Side-chain replacements in a nanobody against a universal stress protein

The target was a universal stress protein from a Chloroflexota bacterium: MVMYRKILVPLDGSETSEAVLPHAAALAKCTGARITLLRVITQPMYEAVFGDMTLHRTSAAPDTMNSRSHAEGYLQRVVFDYFENNDDAVAYDVCAGPVAETIMEYAASIEADLIAMSTHGRSGLARMMIGSVADEIVRRSNLPVLLVRPEE

The starting nanobody, numbered sequentially rather than by an antibody scheme, was: QVQLVESGGGVVQPGRSLRLSCAASGSIFNSGVVGWYRQAPGKQRELVASIFVRLGTTNYADSVKGRFTISRDNSKNTMYLQMNSLKPEDTAVYYCYAYEYAPYYYNHLEDYAYWGQGTQVTVSS

Structure prediction before any mutation:
């Protein structure tokens, strides 16, 4: 019998990437699965690495959607908005690096048994059936992948 | 709680090779990203090469592609940087680093970054 217990949910801050969230929340509620939300930022590695070295304080990061502090705030709001204050079942993290590889490495390191994500993210390539990150995850990951197509 | 120790630096002539080693205490190379940064005098620290621990894929700065090769020996908990065709521009202090994905739980994120103390590489005639 297959029962998912640890679900990784990659997000990129866009409305389209959030299409997966109601589905992940429903899975967590029905099965007791733990959810980990992951935001991968693409800022220069030196800035992200040096910020993490202090563990208490990032250097003065640019005020952008890609800064670590903005990514953490975003994920906190997602937890509040989509997950009924069950903080023990939902965790989140921000990592820097190439998006698909970071997602797969992160999934392996937490021993996730499902990756749940939107078929589309921040990209403006609306004509594609599936975004490049989701496509790479499906092709390269050895985990089950739940893909959710955003509305409209 | 984790220590990274670099070795293999030195002074070499342009065109020659060096191999840097980074040995880790503990089990730091089990997940996440490990690699090498360098810092030349008056410049910011820059990424040289990295490898995803579980995936095994590698990344290189454009300035070193084709000349440098990163590798790991999991049995020795050691990482290597083979530096071929060295140029004066490669002169820098080289730092081993590891970024371990250890999120767990709760109300804060605790990924851990570890740095070695650095090893000097000087390329000069």
């Amino acid at each position: 019998m297959v029962m998912y217990r640890k679900i990784l949910v990659p997000l990129d801050g866009s409305e389209t990437s959030e299409a997966v969230l109601p589905h992940a929340a429903a899975l967590a509620k029905c099965t007791g699965a733990r959810i980990t939300l992951l935001r991968v930022i693409t800022q220069p590695m030196y800035e992200a690495v040096f910020g993490d070295m202090t563990l208490h304080r990032t250097s003065a990061a640019p005020d952008t959607m890609n800064s670590r502090s903005h990514a953490e705030g975003y994920l906190q709001r997602v937890v509040f908005d989509y997950f009924e204050n069950n903080d023990d079942a939902v965790a989140y993290d921000v990592c820097a690096g190439p998006v698909a590889e970071t997602i797969m490495e992160y999934a392996a390191s937490i021993e996730a048994d499902l990756i749940a994500m939107s078929t589309h993210g921040r990209s403006g390539l609306a004509r594609m059936m599936i975004g490049s990150v989701a496509d790479e995850i499906v092709r390269r990951s050895n985990l089950p992948v739940l893909l959710v197509r955003p509305e409209e | 709680q984790v220590q990274l120790v670099e070795s293999g630096g030195g002074v070499v002539q342009p065109g020659r090779s060096l191999r840097l080693s980074c040995a880790a205490s503990g089990s730091i190379f089990n997940s996440g990203v490990v690699g090498w940064y360098r810092q030349a005098p008056g410049k910011q620290r820059e990424l040289v090469a990295s490898i995803f621990v579980r995936l095994g894929t590698t990344n290189y700065a454009d300035s070193v592609k084709g000349r440098f090769t990163i590798s790991r020996d999991n049995s020795k908990n050691t990482m290597y940087l083979q530096m071929n065709s060295l140029k004066p521009e490669d002169t820098a202090v080289y730092y081993c680093y590891a970024y371990e994905y250890a999120p767990y739980y709760y109300n804060h994120l605790e990924d851990y970054a570890y740095w070695g103390q650095g090893t000097q590489v000087t390329v000069s005639s």

All structures and binding effects described here were predicted by computation, and none was measured.

The first mutant combined p.Val53Pro in CDR2 with p.Tyr104Thr and p.Tyr105Phe in CDR3. Val53 had made a backbone hydrogen bond to target Glu105, Tyr104 had no steady contact, and Tyr105 grazed target Arg34 and Asp88. This mutant was dropped, being predicted to bind worse. In a shifted pose, Thr104 hydrogen-bonded to target Tyr92, backbone to backbone, and Phe105 met target Asp88 and Val90, but binder positions 32 and 53 lost their bonds to Glu105. Proline lacks a backbone NH, which may explain part of that loss.

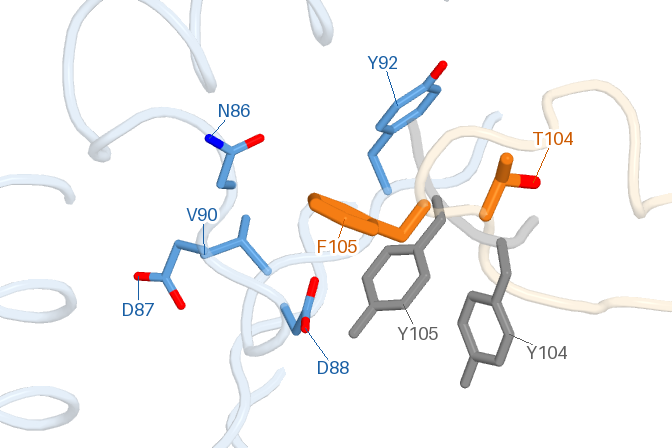
The replacements p.Tyr105Phe and p.Tyr104Thr near target Asp88, Val90 and Tyr92, with the old binder laid onto the new pose (old side chains gray, new orange, target blue). Dashes in these pictures mark polar contacts in a single prediction; the text goes by what most predictions agree on, which may be fewer bonds.

Next came p.Tyr101Phe, p.Tyr105Phe and p.Tyr106Pro, all in CDR3. Tyr101 had packed against target Cys95, Glu105 and Tyr106, while binder Tyr105 and Tyr106 touched little. As modeled, the set appeared to impair binding. No reliable pose emerged, so the hydroxyl of Tyr101 was only a suspect.

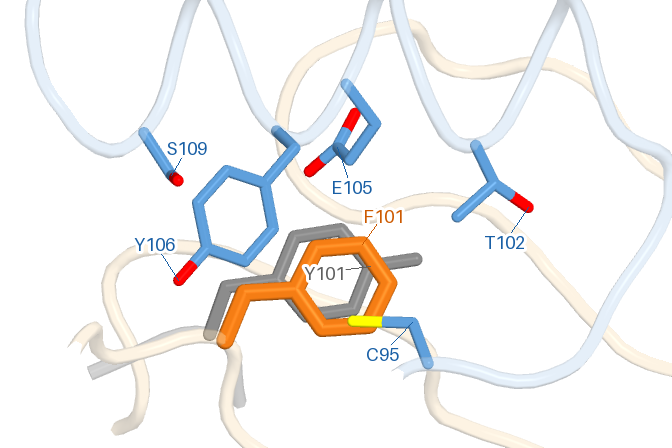
The replacement p.Tyr101Phe near target Cys95, Glu105 and Tyr106.

Another mutant carried p.Tyr101Gly, p.Pro103Tyr and p.Tyr105Pro, altering that same Tyr101, the peripheral Tyr105, and a proline resting on target Ile110. Compared with the parent, still the starting design, it gave much looser predicted binding. Its placement was uncertain, but glycine plausibly left a gap where the ring had been.

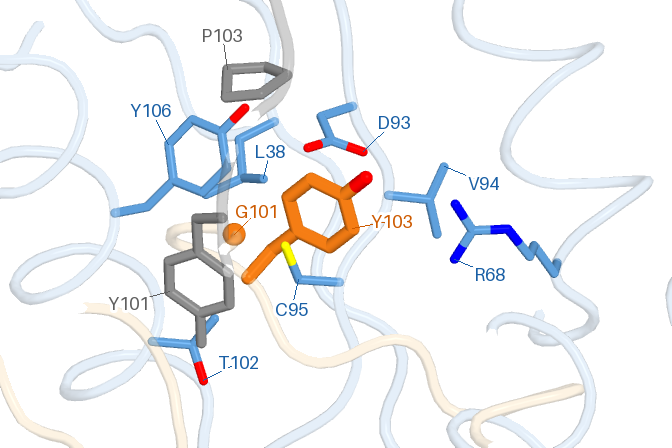
The replacements p.Pro103Tyr and p.Tyr101Gly on the parent's pose, near target Asp93, Cys95 and Tyr106.

The binder was then changed by p.Leu55Ser, p.Thr57Ile and p.Asp111Glu. In CDR2, Leu55 had packed against target Glu101, Met104 and Glu105, with a backbone bond to the last, and Thr57 brushed target Arg140. In CDR3, Asp111 lay near the like-charged target Asp93. Predicted binding was impaired, with no dependable pose. Serine probably sacrificed packing, while glutamate kept the negative charge.

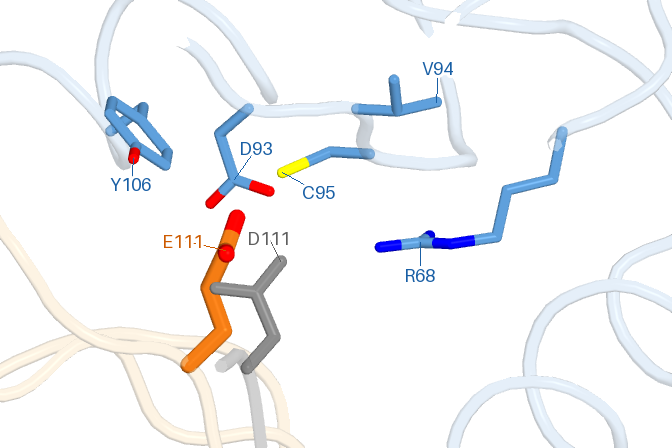
The replacement p.Asp111Glu on the parent's pose, near target Arg68 and Asp93.

The replacements p.Leu55Phe, p.Tyr105Pro and p.Leu109Glu involved the helix-packing Leu55, the lightly engaged Tyr105, and CDR3 Leu109, which lay against target Tyr92. The prediction: a far worse binder. The pose was unresolved, though a bulky ring at 55 or an acid near target Asp93 could have fitted poorly.

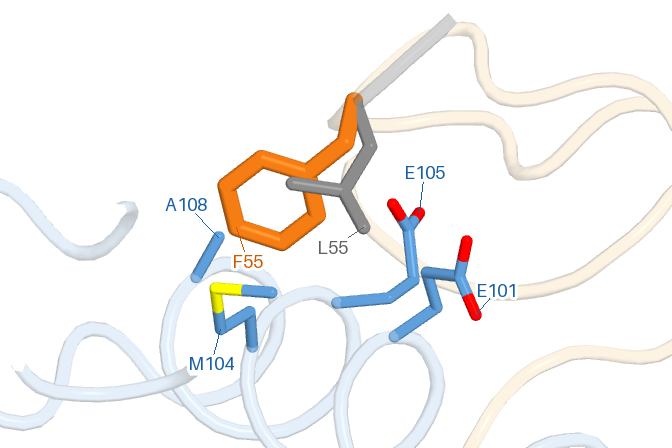
The replacement p.Leu55Phe on the parent's pose, near target Glu101, Met104 and Glu105.

With p.Val53Ile, p.Tyr101Gly and p.Asn107Gly, the changes fell on a backbone partner of target Glu105, the ring against target Cys95, and an unengaged CDR3 asparagine. The complex was predicted to bind much less tightly than the parent's. No arrangement was trustworthy, and the missing ring was again a likely contributor.

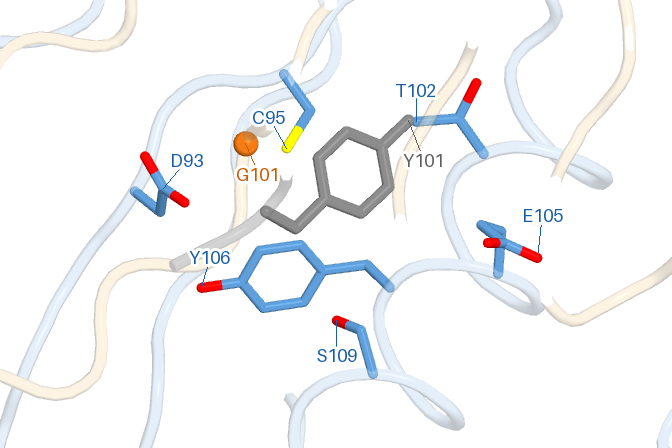
The replacement p.Tyr101Gly near target Cys95, Glu105 and Tyr106.

The pair p.Phe52Tyr and p.Leu55Ala altered CDR2, where Phe52 had covered target Pro98, Glu101 and Glu105 beside the contacts of Leu55. This mutant was discarded, with far worse predicted binding and no settled pose. Both changes may have weakened a nonpolar patch, one adding a hydroxyl and the other removing carbons.

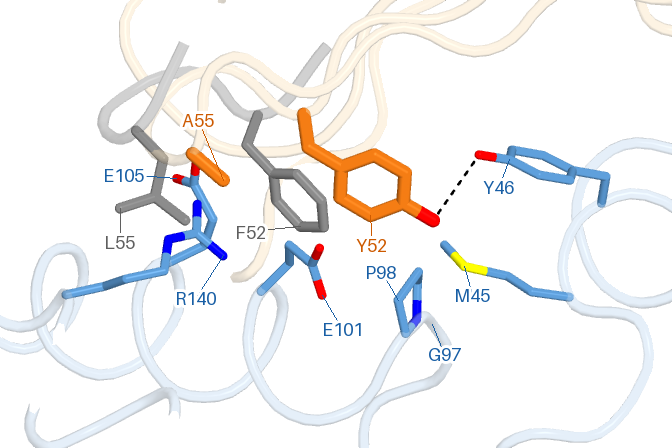
The replacements p.Phe52Tyr and p.Leu55Ala near target Pro98, Glu101 and Glu105.

The single replacement p.Gly32Asn changed a CDR1 residue whose backbone had bonded to target Glu105. In the model it appeared to weaken binding, and no convincing complex formed. So close an approach may leave little room for a side chain.

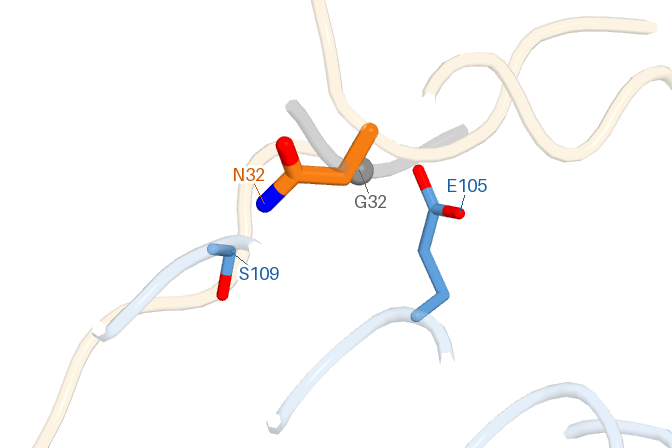
The replacement p.Gly32Asn near target Glu105 and Ser109.

Then came p.Leu55Glu, p.Leu109Gly and p.Ala113Pro. The leucines had contacted the target's Glu105 helix and Tyr92, respectively, and CDR3 Ala113 had touched target Asp52. Against the parent, these produced far looser predicted binding. The pose was indeterminate, but an acid at 55 would probably be repelled by target Glu101 and Glu105.

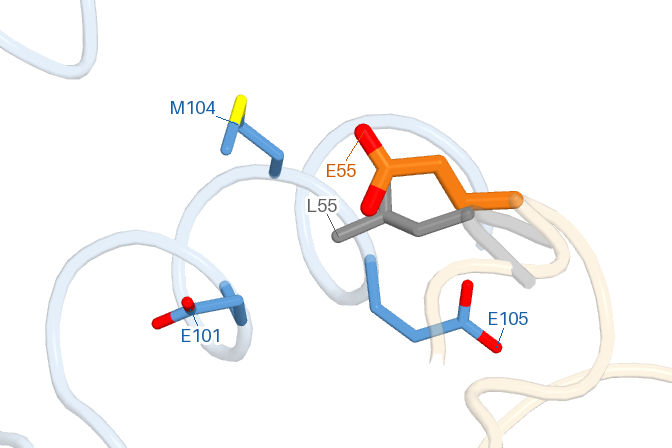
The replacement p.Leu55Glu near target Glu101, Met104 and Glu105.

CDR3 was changed by p.Tyr101Gly, p.Pro103Leu and p.Leu109Glu, at residues that had packed against target Cys95, Ile110 and Tyr92, respectively. A large impairment of predicted binding followed. With three packing residues changed and no reliable pose, blame could not be divided.

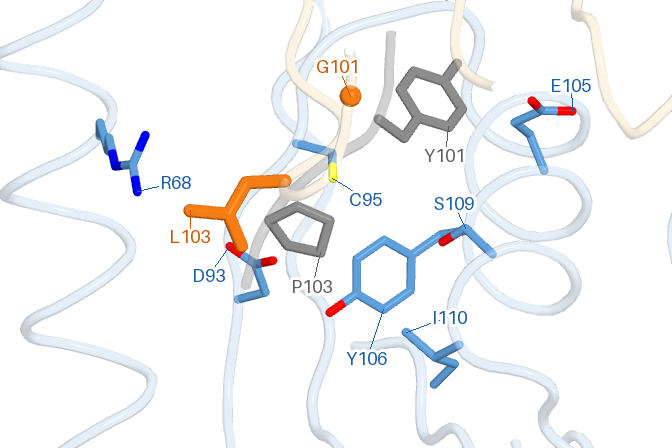
The replacements p.Tyr101Gly and p.Pro103Leu near target Cys95, Tyr106 and Ile110.

The replacement p.Gly32Ile revisited the glycine bonded to target Glu105. The computed result: a much worse binder, with no clear placement. Since both asparagine and isoleucine hurt on their own, this position seemed to need glycine's small size or backbone freedom.

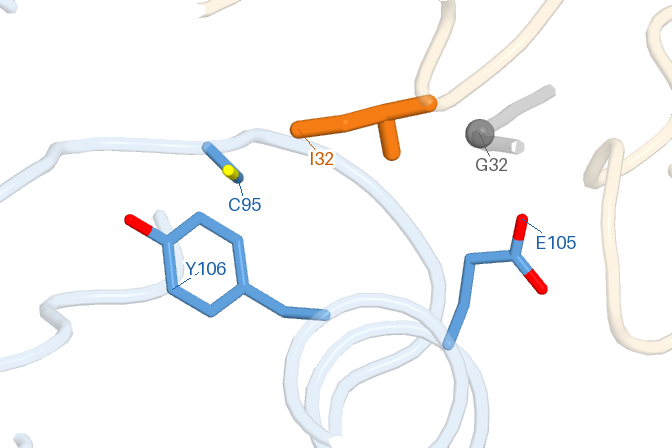
The replacement p.Gly32Ile near target Cys95, Glu105 and Tyr106.

In the mutant with p.Phe52Tyr, p.Tyr101Ser and p.Ala113Gly, two rings that had contacted target Glu105 were changed, along with the alanine beside target Asp52. Its complex was expected to be far less tight than the parent's. No pose was dependable, although serine presumably could not cover the surface that tyrosine had.

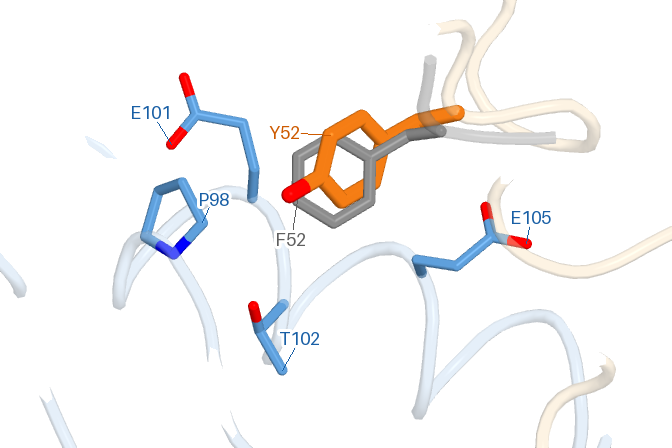
The replacement p.Phe52Tyr near target Pro98, Glu101 and Glu105.

Another combination was p.Tyr105Phe, p.Tyr106Pro and p.Leu109Ser. Binder Tyr105 had grazed target Arg34 and Asp88, Tyr106 had no steady partner, and Leu109 lay on target Tyr92. This mutant was a keeper, predicted to bind better, and became the parent. Binder Ser109 made a backbone-to-backbone bond with target Tyr92 and packed against Asp93, while binder His108 met Tyr92. Pro106 reached target Asp88, and Phe105 remained peripheral. The loop apparently settled along the target's strand. The same changes at 105 and 106 had fared worse alongside p.Tyr101Phe, implicating that replacement, the absence of p.Leu109Ser, or both.

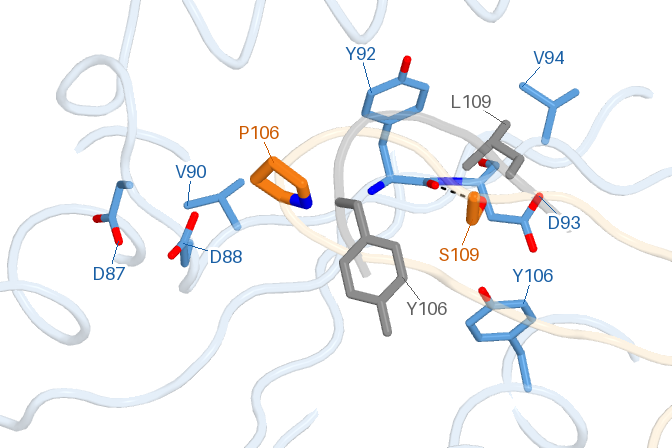
The replacements p.Leu109Ser and p.Tyr106Pro near target Asp88, Tyr92 and Asp93.

This parent received p.Phe52Asp, p.Tyr101Gln and p.Asn107Arg. Both rings had packed against the target's Glu105 helix, and Asn107 skimmed target Asp87 and Val90 to Tyr92. The modeled set appeared to impair binding severely, leaving no credible pose. Aspartate likely traded nonpolar packing for repulsion from the target's glutamates.

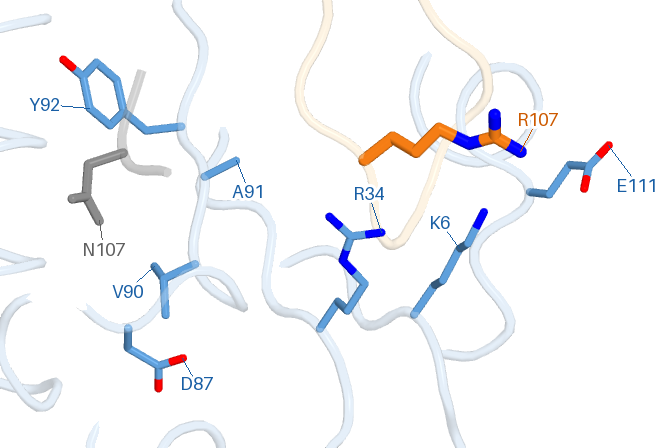
The replacement p.Asn107Arg on the parent's pose, near target Asp87, Val90 and Tyr92.

The pair p.Phe105Asn and p.Pro106Ala replaced a ring grazing target Arg34 and Ala91 and the proline on target Asp88. Relative to the parent, it produced much looser predicted binding. The pose shifted, neither new residue held a contact, and binder Ser109 lost target Tyr92 and Asp93. The original pair may therefore have shaped the loop despite touching little.

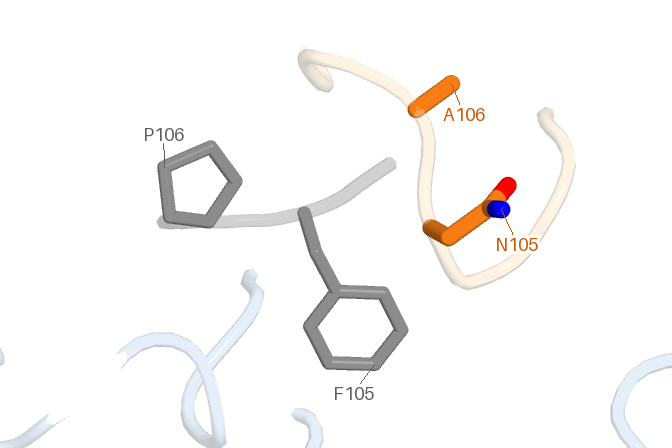
The replacements p.Pro106Ala and p.Phe105Asn, with the old binder laid onto the new pose and no target residue close enough to draw.

The binder was next changed by p.Tyr99His, at a CDR3 residue that had packed against target Val49. Predicted binding was enhanced, and this mutant became the parent. His99 met target Phe50 and Cys95, and binder Gly32 gained a backbone bond to target Ser109, although binder His108 and Ser109 lost their strand contacts. The smaller ring perhaps allowed the shift in pose behind this exchange.

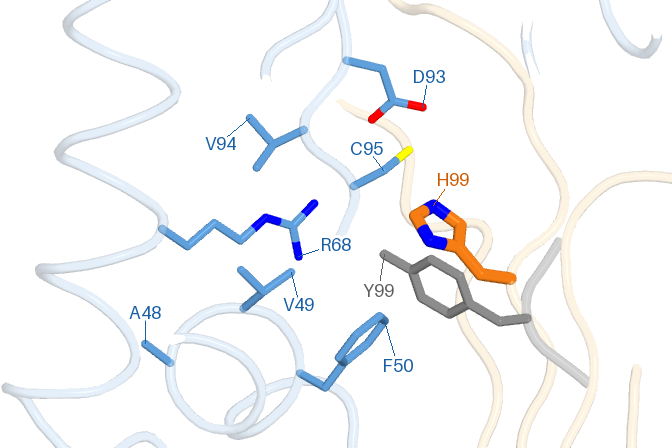
The replacement p.Tyr99His near target Val49, Phe50 and Cys95.

The replacements p.Thr57Leu, p.His99Arg and p.Asn107Asp followed. Thr57 had brushed target Glu101 and Arg140, His99 lay on target Phe50 and Cys95, and Asn107 now had no steady contact. The prediction: a better binder, adopted as the parent. Arg99 formed a salt bridge with target Asp93 and a hydrogen bond to the Val94 backbone, despite lying near the positive target Arg68. Leu57 packed against target Glu101, and Asp107 stayed unengaged. As the pose moved, binder Leu55 lost target Glu101 and Ala113 lost target Phe50. The charge pair plausibly helped, but it was not tested alone.

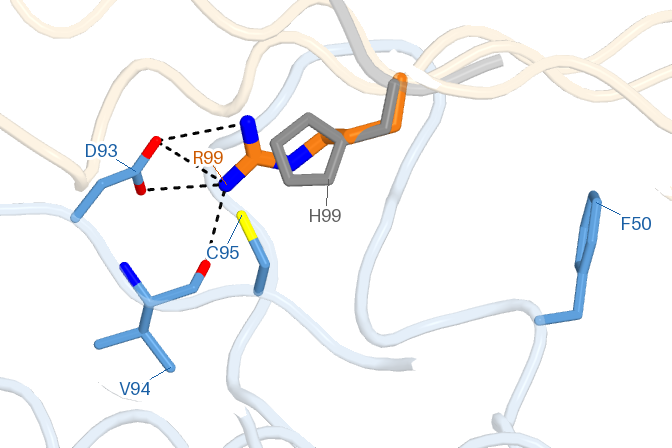
The replacement p.His99Arg near target Asp93, Val94 and Cys95.

The pair p.Asn59Leu and p.Tyr97Phe changed a CDR2 residue just reaching target Pro98 and a CDR3 residue without steady contact. The complex was predicted to bind more tightly than the parent's, and both replacements were kept. Leu59 packed against Pro98, a suitably nonpolar partner, while Phe97 stayed unengaged. Binder Leu55 regained target Glu101, Tyr104 hydrogen-bonded to target Glu72, and Pro106 met target Val79. Either replacement could have prompted these adjustments.

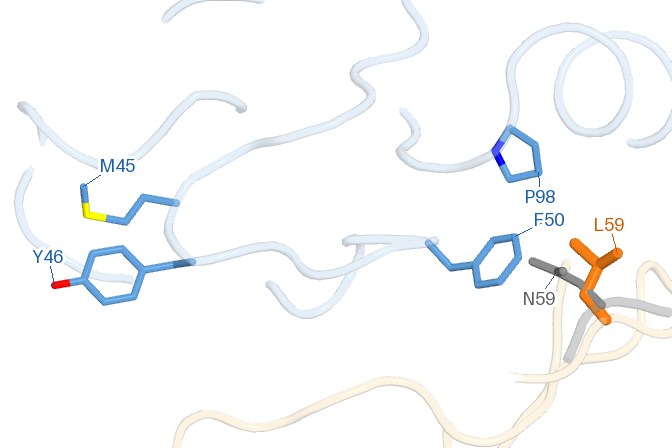
The replacement p.Asn59Leu near target Tyr46, Phe50 and Pro98.

That mutant was the best design overall, with a confidently modeled interface and far better predicted binding than the start. It carried p.Thr57Leu, p.Asn59Leu, p.Tyr97Phe, p.Tyr99Arg, p.Tyr105Phe, p.Tyr106Pro, p.Asn107Asp and p.Leu109Ser: QVQLVESGGGVVQPGRSLRLSCAASGSIFNSGVVGWYRQAPGKQRELVASIFVRLGLTLYADSVKGRFTISRDNSKNTMYLQMNSLKPEDTAVYYCFAREYAPYFPDHSEDYAYWGQGTQVTVSS

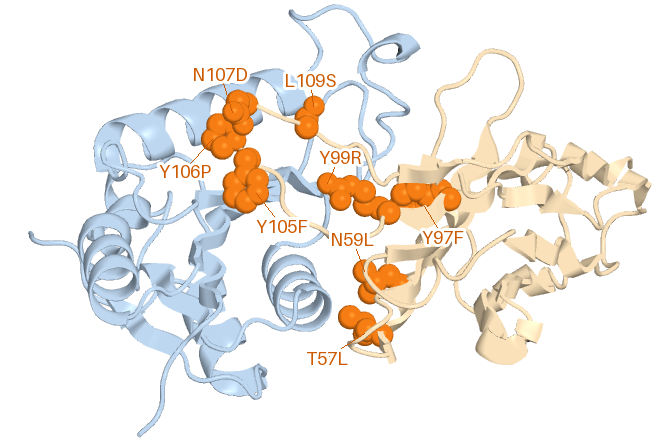
The final complex, with the target pale blue, the binder pale orange and side chains differing from the start as orange spheres.

On the target helix around Glu105, the predictions favored backbone hydrogen bonds from binder residues 32 and 53 to 55, with glycine at 32. They favored nonpolar side chains at 52, 55, 57 and 59, covering target Pro98, Glu101 and Met104, and tyrosine at 101, against target Cys95 and Tyr106.

Along the target strand from Val90 to Cys95, they favored arginine at 99 opposite Asp93, proline at 103, and the Tyr104, Phe105 and Pro106 segment, with Tyr104 bonding to target Tyr92, Arg68 and Glu72.

They disfavored a side chain at 32, acids facing the helix's glutamates, loss of the Phe105 and Pro106 pair, and every mutant that altered Phe52, Leu55 or Tyr101. Of these warnings, only the one at position 32 rested on single replacements.